# Binding a bacterial secretin N-terminal domain-containing protein

Target, a bacterial secretin N-terminal domain-containing protein (possibly one domain of it): ATRTFALRYENAAALVAVLRPMISPDNPISANPGNNTLVITDYADNLDRIARVIASVDTPAGMDTDVVKLQQGTAVDVAAMVS

Starting minibinder: SSSSSSRYRVFFLLFDENGEPVFVIVRRMKRREGESEKEFIRRAEEEGEREAEKRGAKKVNVFIFRQ

All structures and binding effects described here are computed predictions, not measurements.

## The face against the target's helices

How would you rate the binder mutations Phe11→Met/Phe63→Ile/Phe65→Tyr? All three rings touch target Val18. Phe11, on the binder's first strand, also meets target Leu15 and Val57, while Phe63 and Phe65, on its third, meet target Ala17 and Ala14 respectively.

Result: Harmful, most likely, so the starting design remains the parent, the best design so far. No reliable pose emerges. Altering three rings together may spoil their fit over this nonpolar patch.

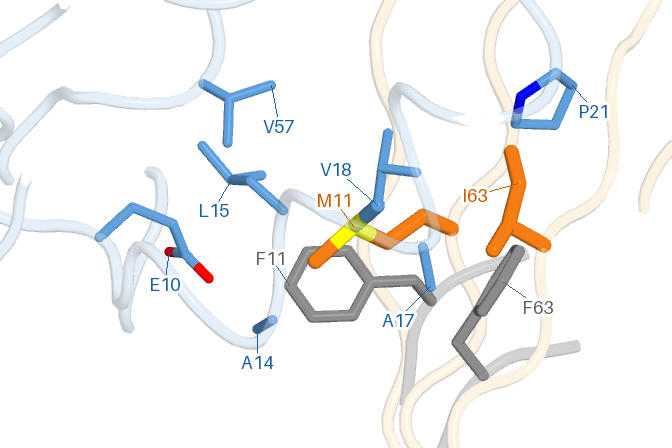
Phe11→Met and Phe63→Ile near target Leu15, Ala17, Val18 and Val57, with old side chains gray, new ones orange and target residues blue. The close-ups each come from a single predicted structure, whose polar contacts are dashed; only those that persist from model to model count as bonds in the text.

Is Pro21→Glu/Arg55→Asn/Phe65→Leu a stronger binder than the parent? The binder's loop residue Pro21 rests against target Met22 and Leu70, its helix residue Arg55 grazes target Val67, and Phe65 covers target Ala14 and Val18.

Result: No, it is predicted to be weaker, and its placement is uncertain. A charge beside nonpolar residues or the lost ring could be responsible.

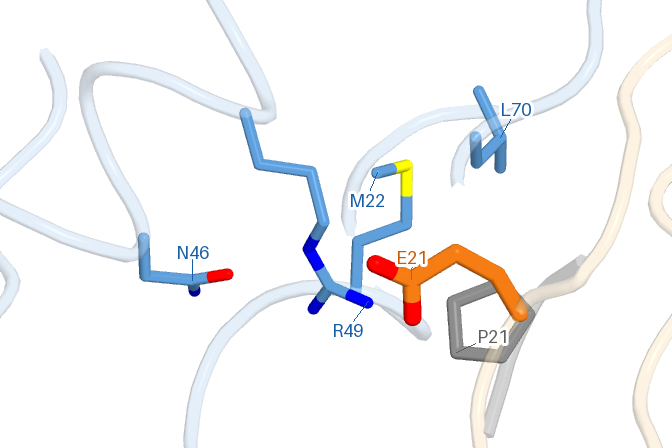
Pro21→Glu, laid onto the parent's pose, near target Met22 and Leu70.

Would dropping Phe11→Leu/Pro21→Ile/Phe65→Met from the panel mean missing a better binder? These binder positions cover the target's Ala14, Leu15, Val18, Met22, Val57 and Leu70.

Result: No, it is expected to bind about the same. Leu11 keeps target Val18 and Val57, Ile21 keeps the proline's partners, and Met65 moves to target Glu10 and Leu15. Nonpolar replacements can evidently preserve much of the packing.

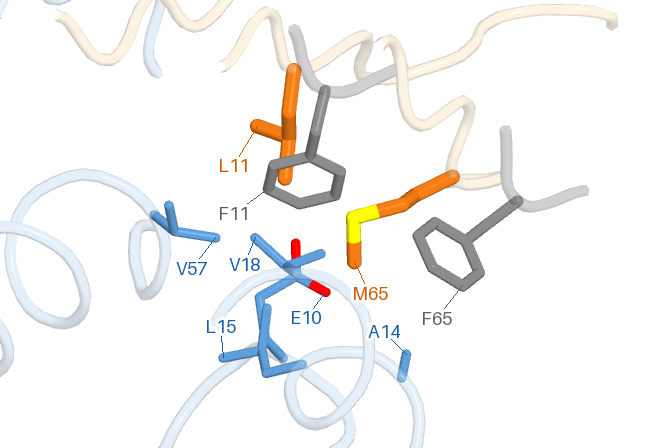
Phe11→Leu and Phe65→Met near target Glu10, Leu15, Val18 and Val57.

How would you rate Phe15→Tyr? This first-strand binder ring lies against target Pro21.

Result: Neutral, most likely. The pose shifts, Tyr15 only brushes that proline, and the binder's own Pro21 loses target Leu70. The added hydroxyl seems to bring no benefit.

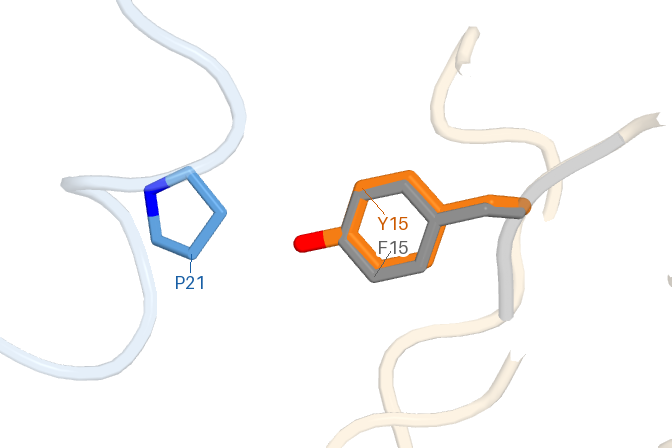
Phe15→Tyr beside target Pro21.

Is Phe11→Gln/Val24→Ala/Phe63→Tyr stronger than the parent? The two rings flank target Val18. Val24, on the binder's second strand, touches target Leu70 and pairs backbones with target Val68.

Result: No, weaker binding is predicted, with no dependable pose. Two mutations add polarity and the third removes bulk, plausibly a poor match for a nonpolar surface.

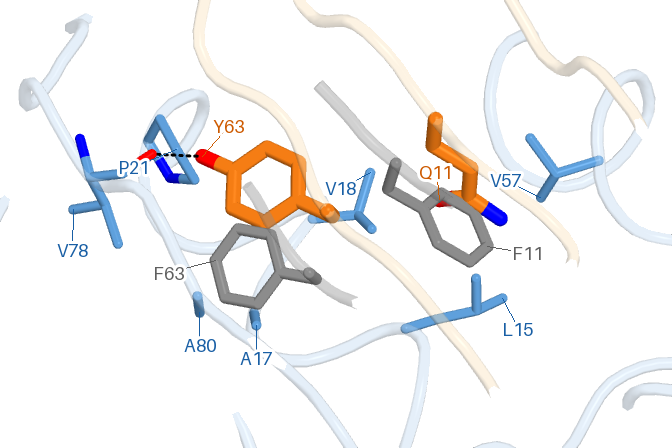
Phe63→Tyr and Phe11→Gln near target Leu15, Ala17, Val18 and Val57.

Would skipping Arg9→Tyr/Phe11→Val/Pro21→Asn/Val24→Ile mean missing a better binder? The binder's Arg9 forms a salt bridge with target Glu10. Phe11 covers target Leu15, Val18 and Val57, and binder Pro21 and Val24 share target Leu70.

Result: No, predicted binding declines, and the model cannot place the variant with confidence. Tyrosine cannot form the salt bridge and valine covers less than phenylalanine, but no single mutation can be blamed.

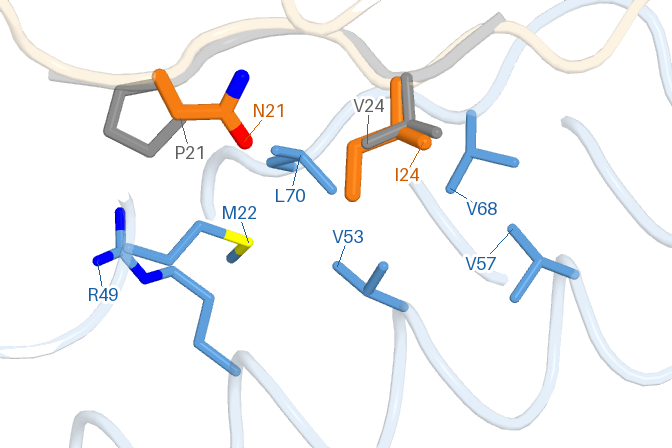
Val24→Ile and Pro21→Asn, laid onto the parent's pose, near target Met22, Val68 and Leu70.

## The paired strands and their neighbors

How would you rate Val24→Leu alone? The binder's valine hydrogen-bonds through its backbone to target Val68 and contacts target Leu70.

Result: Beneficial, most likely, and this variant becomes the parent. Leu24 keeps both contacts and also reaches target Val18, probably filling space between the target's strand and helix. Binder Arg27 gains a hydrogen bond to target Thr65, though binder residues 9, 11 and 21 each lose some packing.

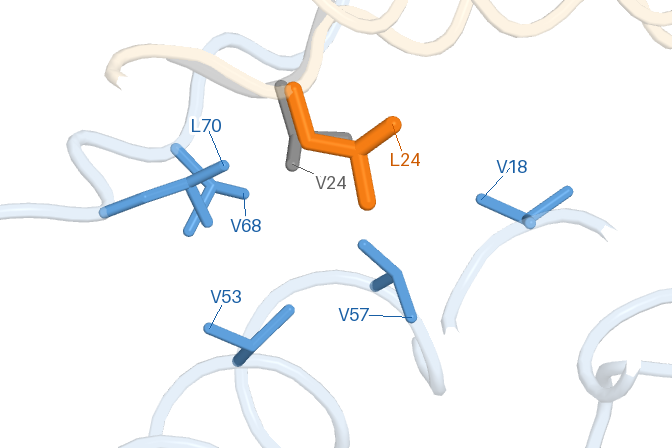
Val24→Leu near target Val18, Val68 and Leu70.

Is Val26→Ala stronger than this parent? Two places along the same binder strand, the valine touches target Val57 and shares a backbone hydrogen bond with target Asp66.

Result: Yes, it is predicted to be stronger, and Ala26 is carried forward. Both contacts survive. Binder Arg9 and Arg28 gain hydrogen bonds to the backbone of target Val57 and Thr59 respectively, while binder Phe23 loses target Val67. A smaller side chain may let this end of the sheet settle closer.

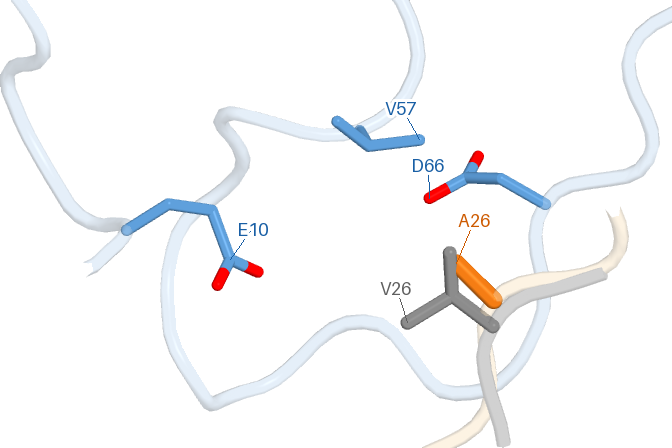
Val26→Ala near target Glu10, Val57 and Asp66.

Would leaving out Phe11→Tyr/Leu24→Val/Ile25→Pro mean missing a better binder? The binder's Phe11 meets target Leu15 and Val18, Leu24 meets target Val18, Val68 and Leu70, and Ile25 lies on target Val67.

Result: No, predicted binding falls sharply. In a different pose, Tyr11 hydrogen-bonds to target Glu10, but Val24 trades leucine's partners for target Val53 and Pro25 makes no lasting contact. Proline lacks a backbone NH and suits strands poorly, so it may disturb the pairing.

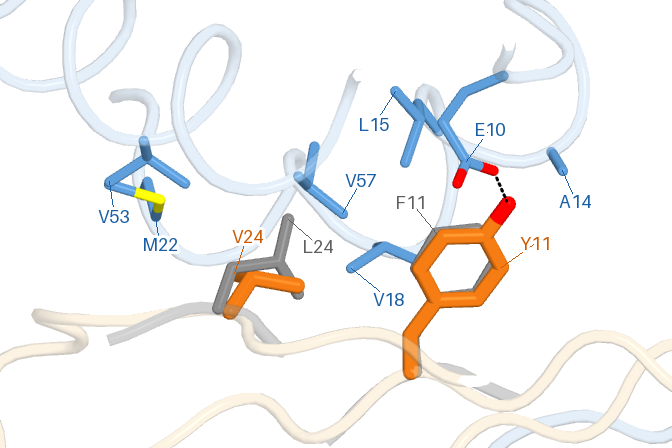
Phe11→Tyr and Leu24→Val, with the old binder laid onto the new pose, near target Glu10, Val18 and Val53.

How would you rate Phe15→Tyr/Arg55→Phe/Lys58→Ala/Arg66→Gln? The binder's Phe15 touches target Pro21 and Arg55 touches target Val67. Lys58 and Arg66, on its third strand, have no persistent partner.

Result: Beneficial, most likely, and all four enter the parent. Tyr15 grazes the proline, Phe55 rests on target Val67, and Ala58 and Gln66 stay clear. Tyr15 alone looked neutral earlier. A ring against valine or the loss of three positive charges might help, but these effects cannot be separated.

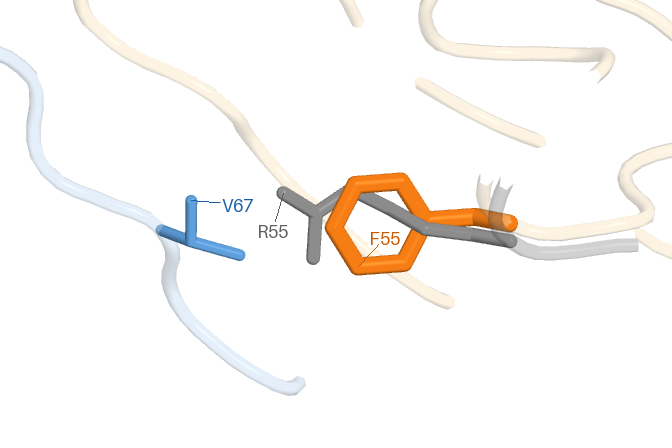
Arg55→Phe beside target Val67.

Is Phe11→Met/Tyr15→Trp/Pro21→Gln/Ile25→Lys stronger than the parent? The binder's Phe11 covers target Leu15, Val18 and Val57, its Tyr15 and Pro21 adjoin the target's Pro21, and its Ile25 contacts target Val67.

Result: No, it is predicted to be far weaker, and it sits differently. Trp15 packs against target Pro21 and Met22, but Met11 loses target Val57, and neither Gln21 nor Lys25 holds a partner. Making two nonpolar contact residues polar probably contributes.

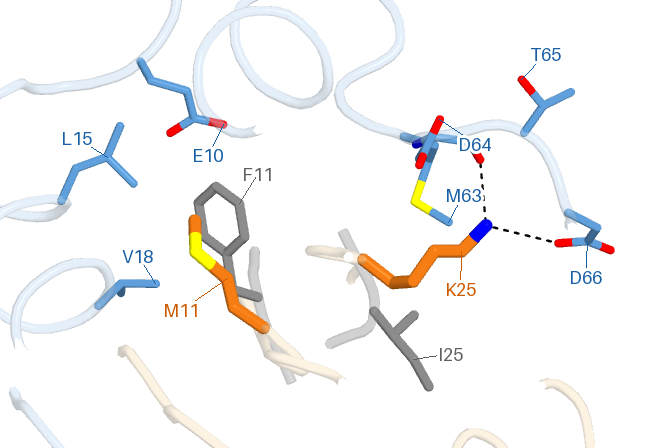
Phe11→Met and Ile25→Lys near target Leu15, Val18, Thr65 and Asp66.

## The target's loop and the binder's periphery

Would dropping Arg28→Pro mean missing a better binder? This second-strand binder arginine forms a salt bridge with target Glu10 and touches target Ala61. It also hydrogen-bonds to target Thr59 and to the backbone of target Thr59, Pro60 and Met63.

Result: No, binding is expected to decline. Pro28 touches only target Gly62. With neither a charge nor hydrogen-bond donors, proline cannot rebuild the network, which likely explains the loss.

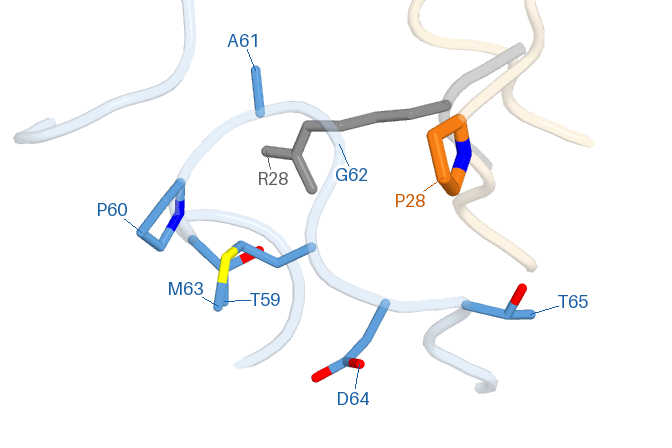
Arg28→Pro beside the target loop that includes Thr59, Pro60, Gly62 and Met63.

How would you rate Phe11→Ile/Pro21→Val/Arg28→Thr/Phe63→Leu? The binder's two rings cover target Val18 and its neighbors, its Pro21 meets the target's Pro21, and Arg28 links target Glu10 to the loop around target Pro60.

Result: Very harmful, most likely, with no trustworthy pose. Threonine is short and uncharged, and both rings give way to smaller groups, so two anchors may weaken together.

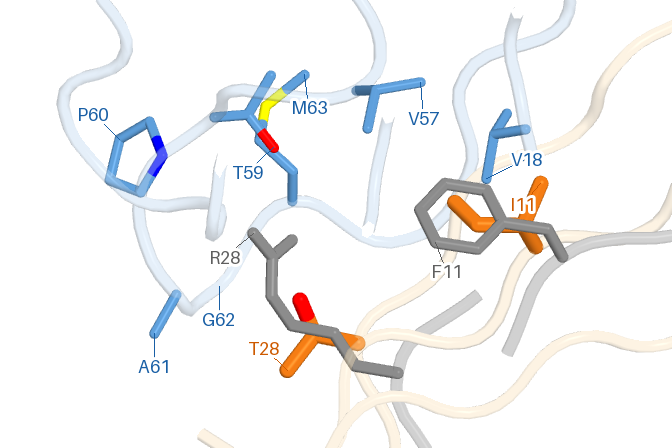
Arg28→Thr and Phe11→Ile near target Val18, Val57, Thr59 and Pro60.

Is Ser36→Thr stronger than the parent? This serine sits in a binder loop and makes no regular contact with the target.

Result: No, it is predicted to be equivalent. Thr36 also stays clear, as might be expected of a conservative mutation away from the interface.

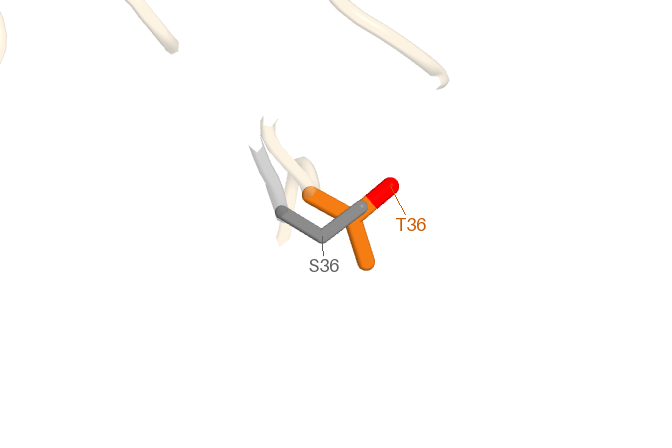
Ser36→Thr, with no target residue near enough to be drawn.

## The outer side of the strand pair

Would omitting Ser2→Asn/Phe23→Tyr/Asn61→Glu mean missing a better binder? Phe23, on the binder's second strand, lies against target Lys69. Neither Ser2, near the binder's N-terminus, nor Asn61, on its third strand, holds a contact.

Result: Yes, keep it; it is predicted to bind better and becomes the parent. Tyr23 still lies against the lysine, Glu61 just brushes target Pro21, and Asn2 stays free. These contacts do not explain the gain or show which mutation supplies it.

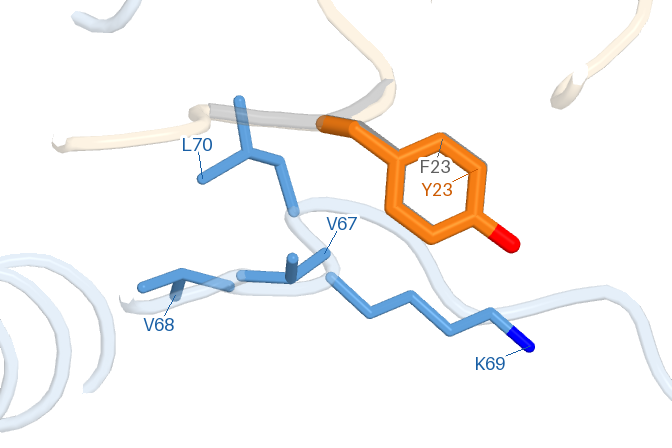
Phe23→Tyr near target Val67, Lys69 and Leu70.

How would you rate Tyr23→Asp? The binder's ring currently packs against target Lys69.

Result: Very harmful, most likely. The pose changes and Asp23 finds no stable partner, despite its charge being opposite to lysine's. The position appears to need a broad surface against the lysine's hydrocarbon chain, and aspartate is also a poor strand former.

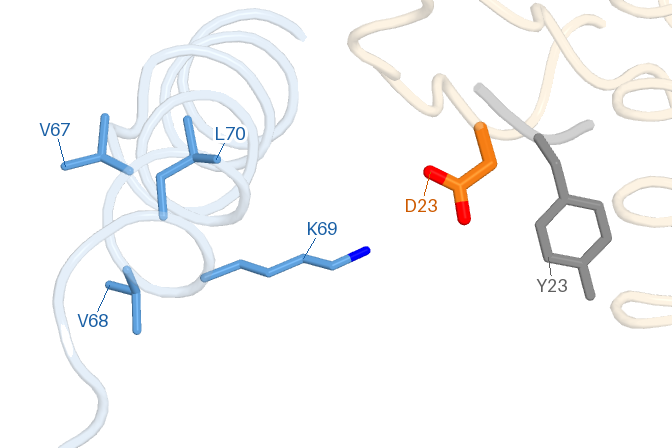
Tyr23→Asp near target Val67, Val68 and Lys69.

Is Tyr23→Ile/Arg28→Leu/Phe55→Lys/Glu61→Tyr stronger than the parent? The binder's Tyr23 contacts target Lys69, Phe55 contacts target Val67, and Glu61 grazes target Pro21. Arg28 holds target Glu10 and the backbone of the loop from target Thr59 to Asp64.

Result: No, much weaker binding is predicted, in a shifted pose. Lys55 forms a salt bridge with target Asp66 and Tyr61 reaches target Val76 through Ala79. However, Ile23 only skims target Val67 and Lys69, and Leu28 only skims target Gly62 and Asp64. Losing the ring and the arginine network probably outweighs the new contacts.

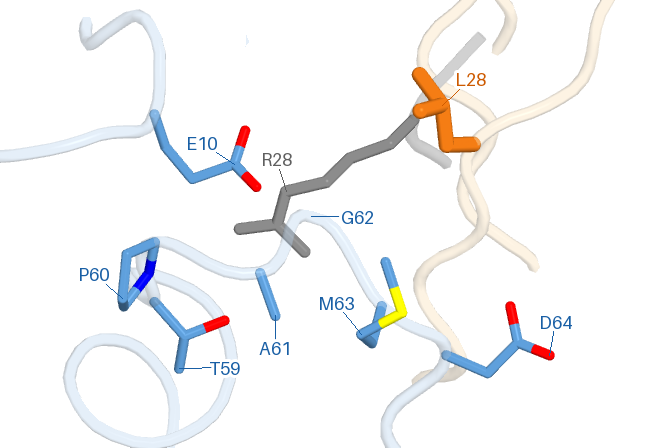
Arg28→Leu near target Glu10, Thr59, Gly62 and Asp64.

Would dropping Arg27→Asn mean missing a better binder? This second-strand binder arginine hydrogen-bonds to target Thr65.

Result: No, it is expected to bind about the same, so Arg27 stays. Asn27 also bonds to target Thr65, suggesting that this contact needs no positive charge.

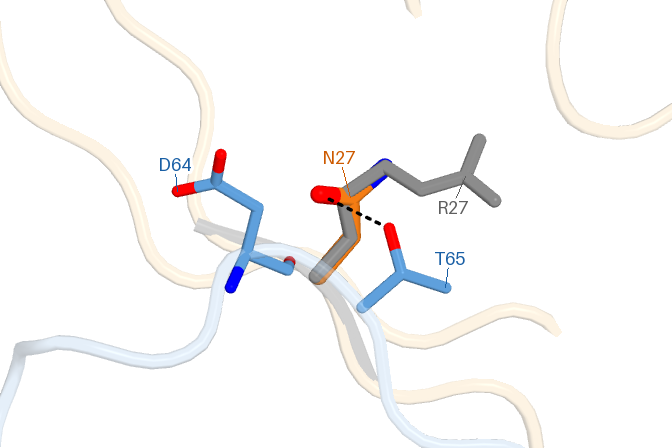
Arg27→Asn near target Asp64 and Thr65.

## What this target wants from a binder

The best design carries Ser2→Asn/Phe15→Tyr/Phe23→Tyr/Val24→Leu/Val26→Ala/Arg55→Phe/Lys58→Ala/Asn61→Glu/Arg66→Gln. It is predicted to bind far better than the starting design, through a confidently modelled interface.

Its sequence: SNSSSSRYRVFFLLYDENGEPVYLIARRMKRREGESEKEFIRRAEEEGEREAEKFGAAKVEVFIFQQ

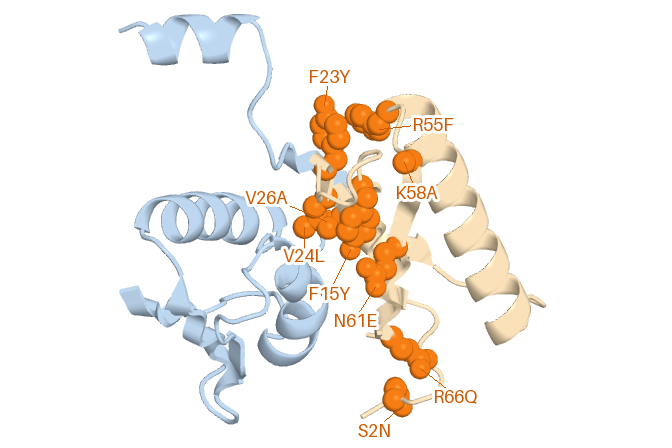
The whole final complex, with the target pale blue, the binder pale orange and side chains that differ from the start as orange spheres.

The predictions favor a binder strand, residues 22 to 28, that pairs backbones with target Leu70, Val68, Asp66 and Asp64. Two size preferences along it are supported by single mutations: leucine over valine at binder position 24, reaching target Val18, and alanine over valine at 26, facing target Val57. The same strand does best with an aromatic ring at 23 against target Lys69 and with arginine at 28, holding target Glu10 and the nearby loop. Either arginine or asparagine serves at 27.

Around this strand, the favored design keeps the binder's Phe11, Phe63 and Phe65 over the target's nonpolar helix surface, Ile25 and Phe55 on target Val67, and Arg9 paired with target Glu10. These positions changed only in combinations, so their individual needs are less certain, and one variant tolerated Leu11 with Ile21 and Met65.

The predictions argue against aspartate at binder position 23 and against replacing Arg28. More tentatively, they disfavor proline or lysine at 25, polar residues at 11 or 21, and altering Phe11 and Phe63 together.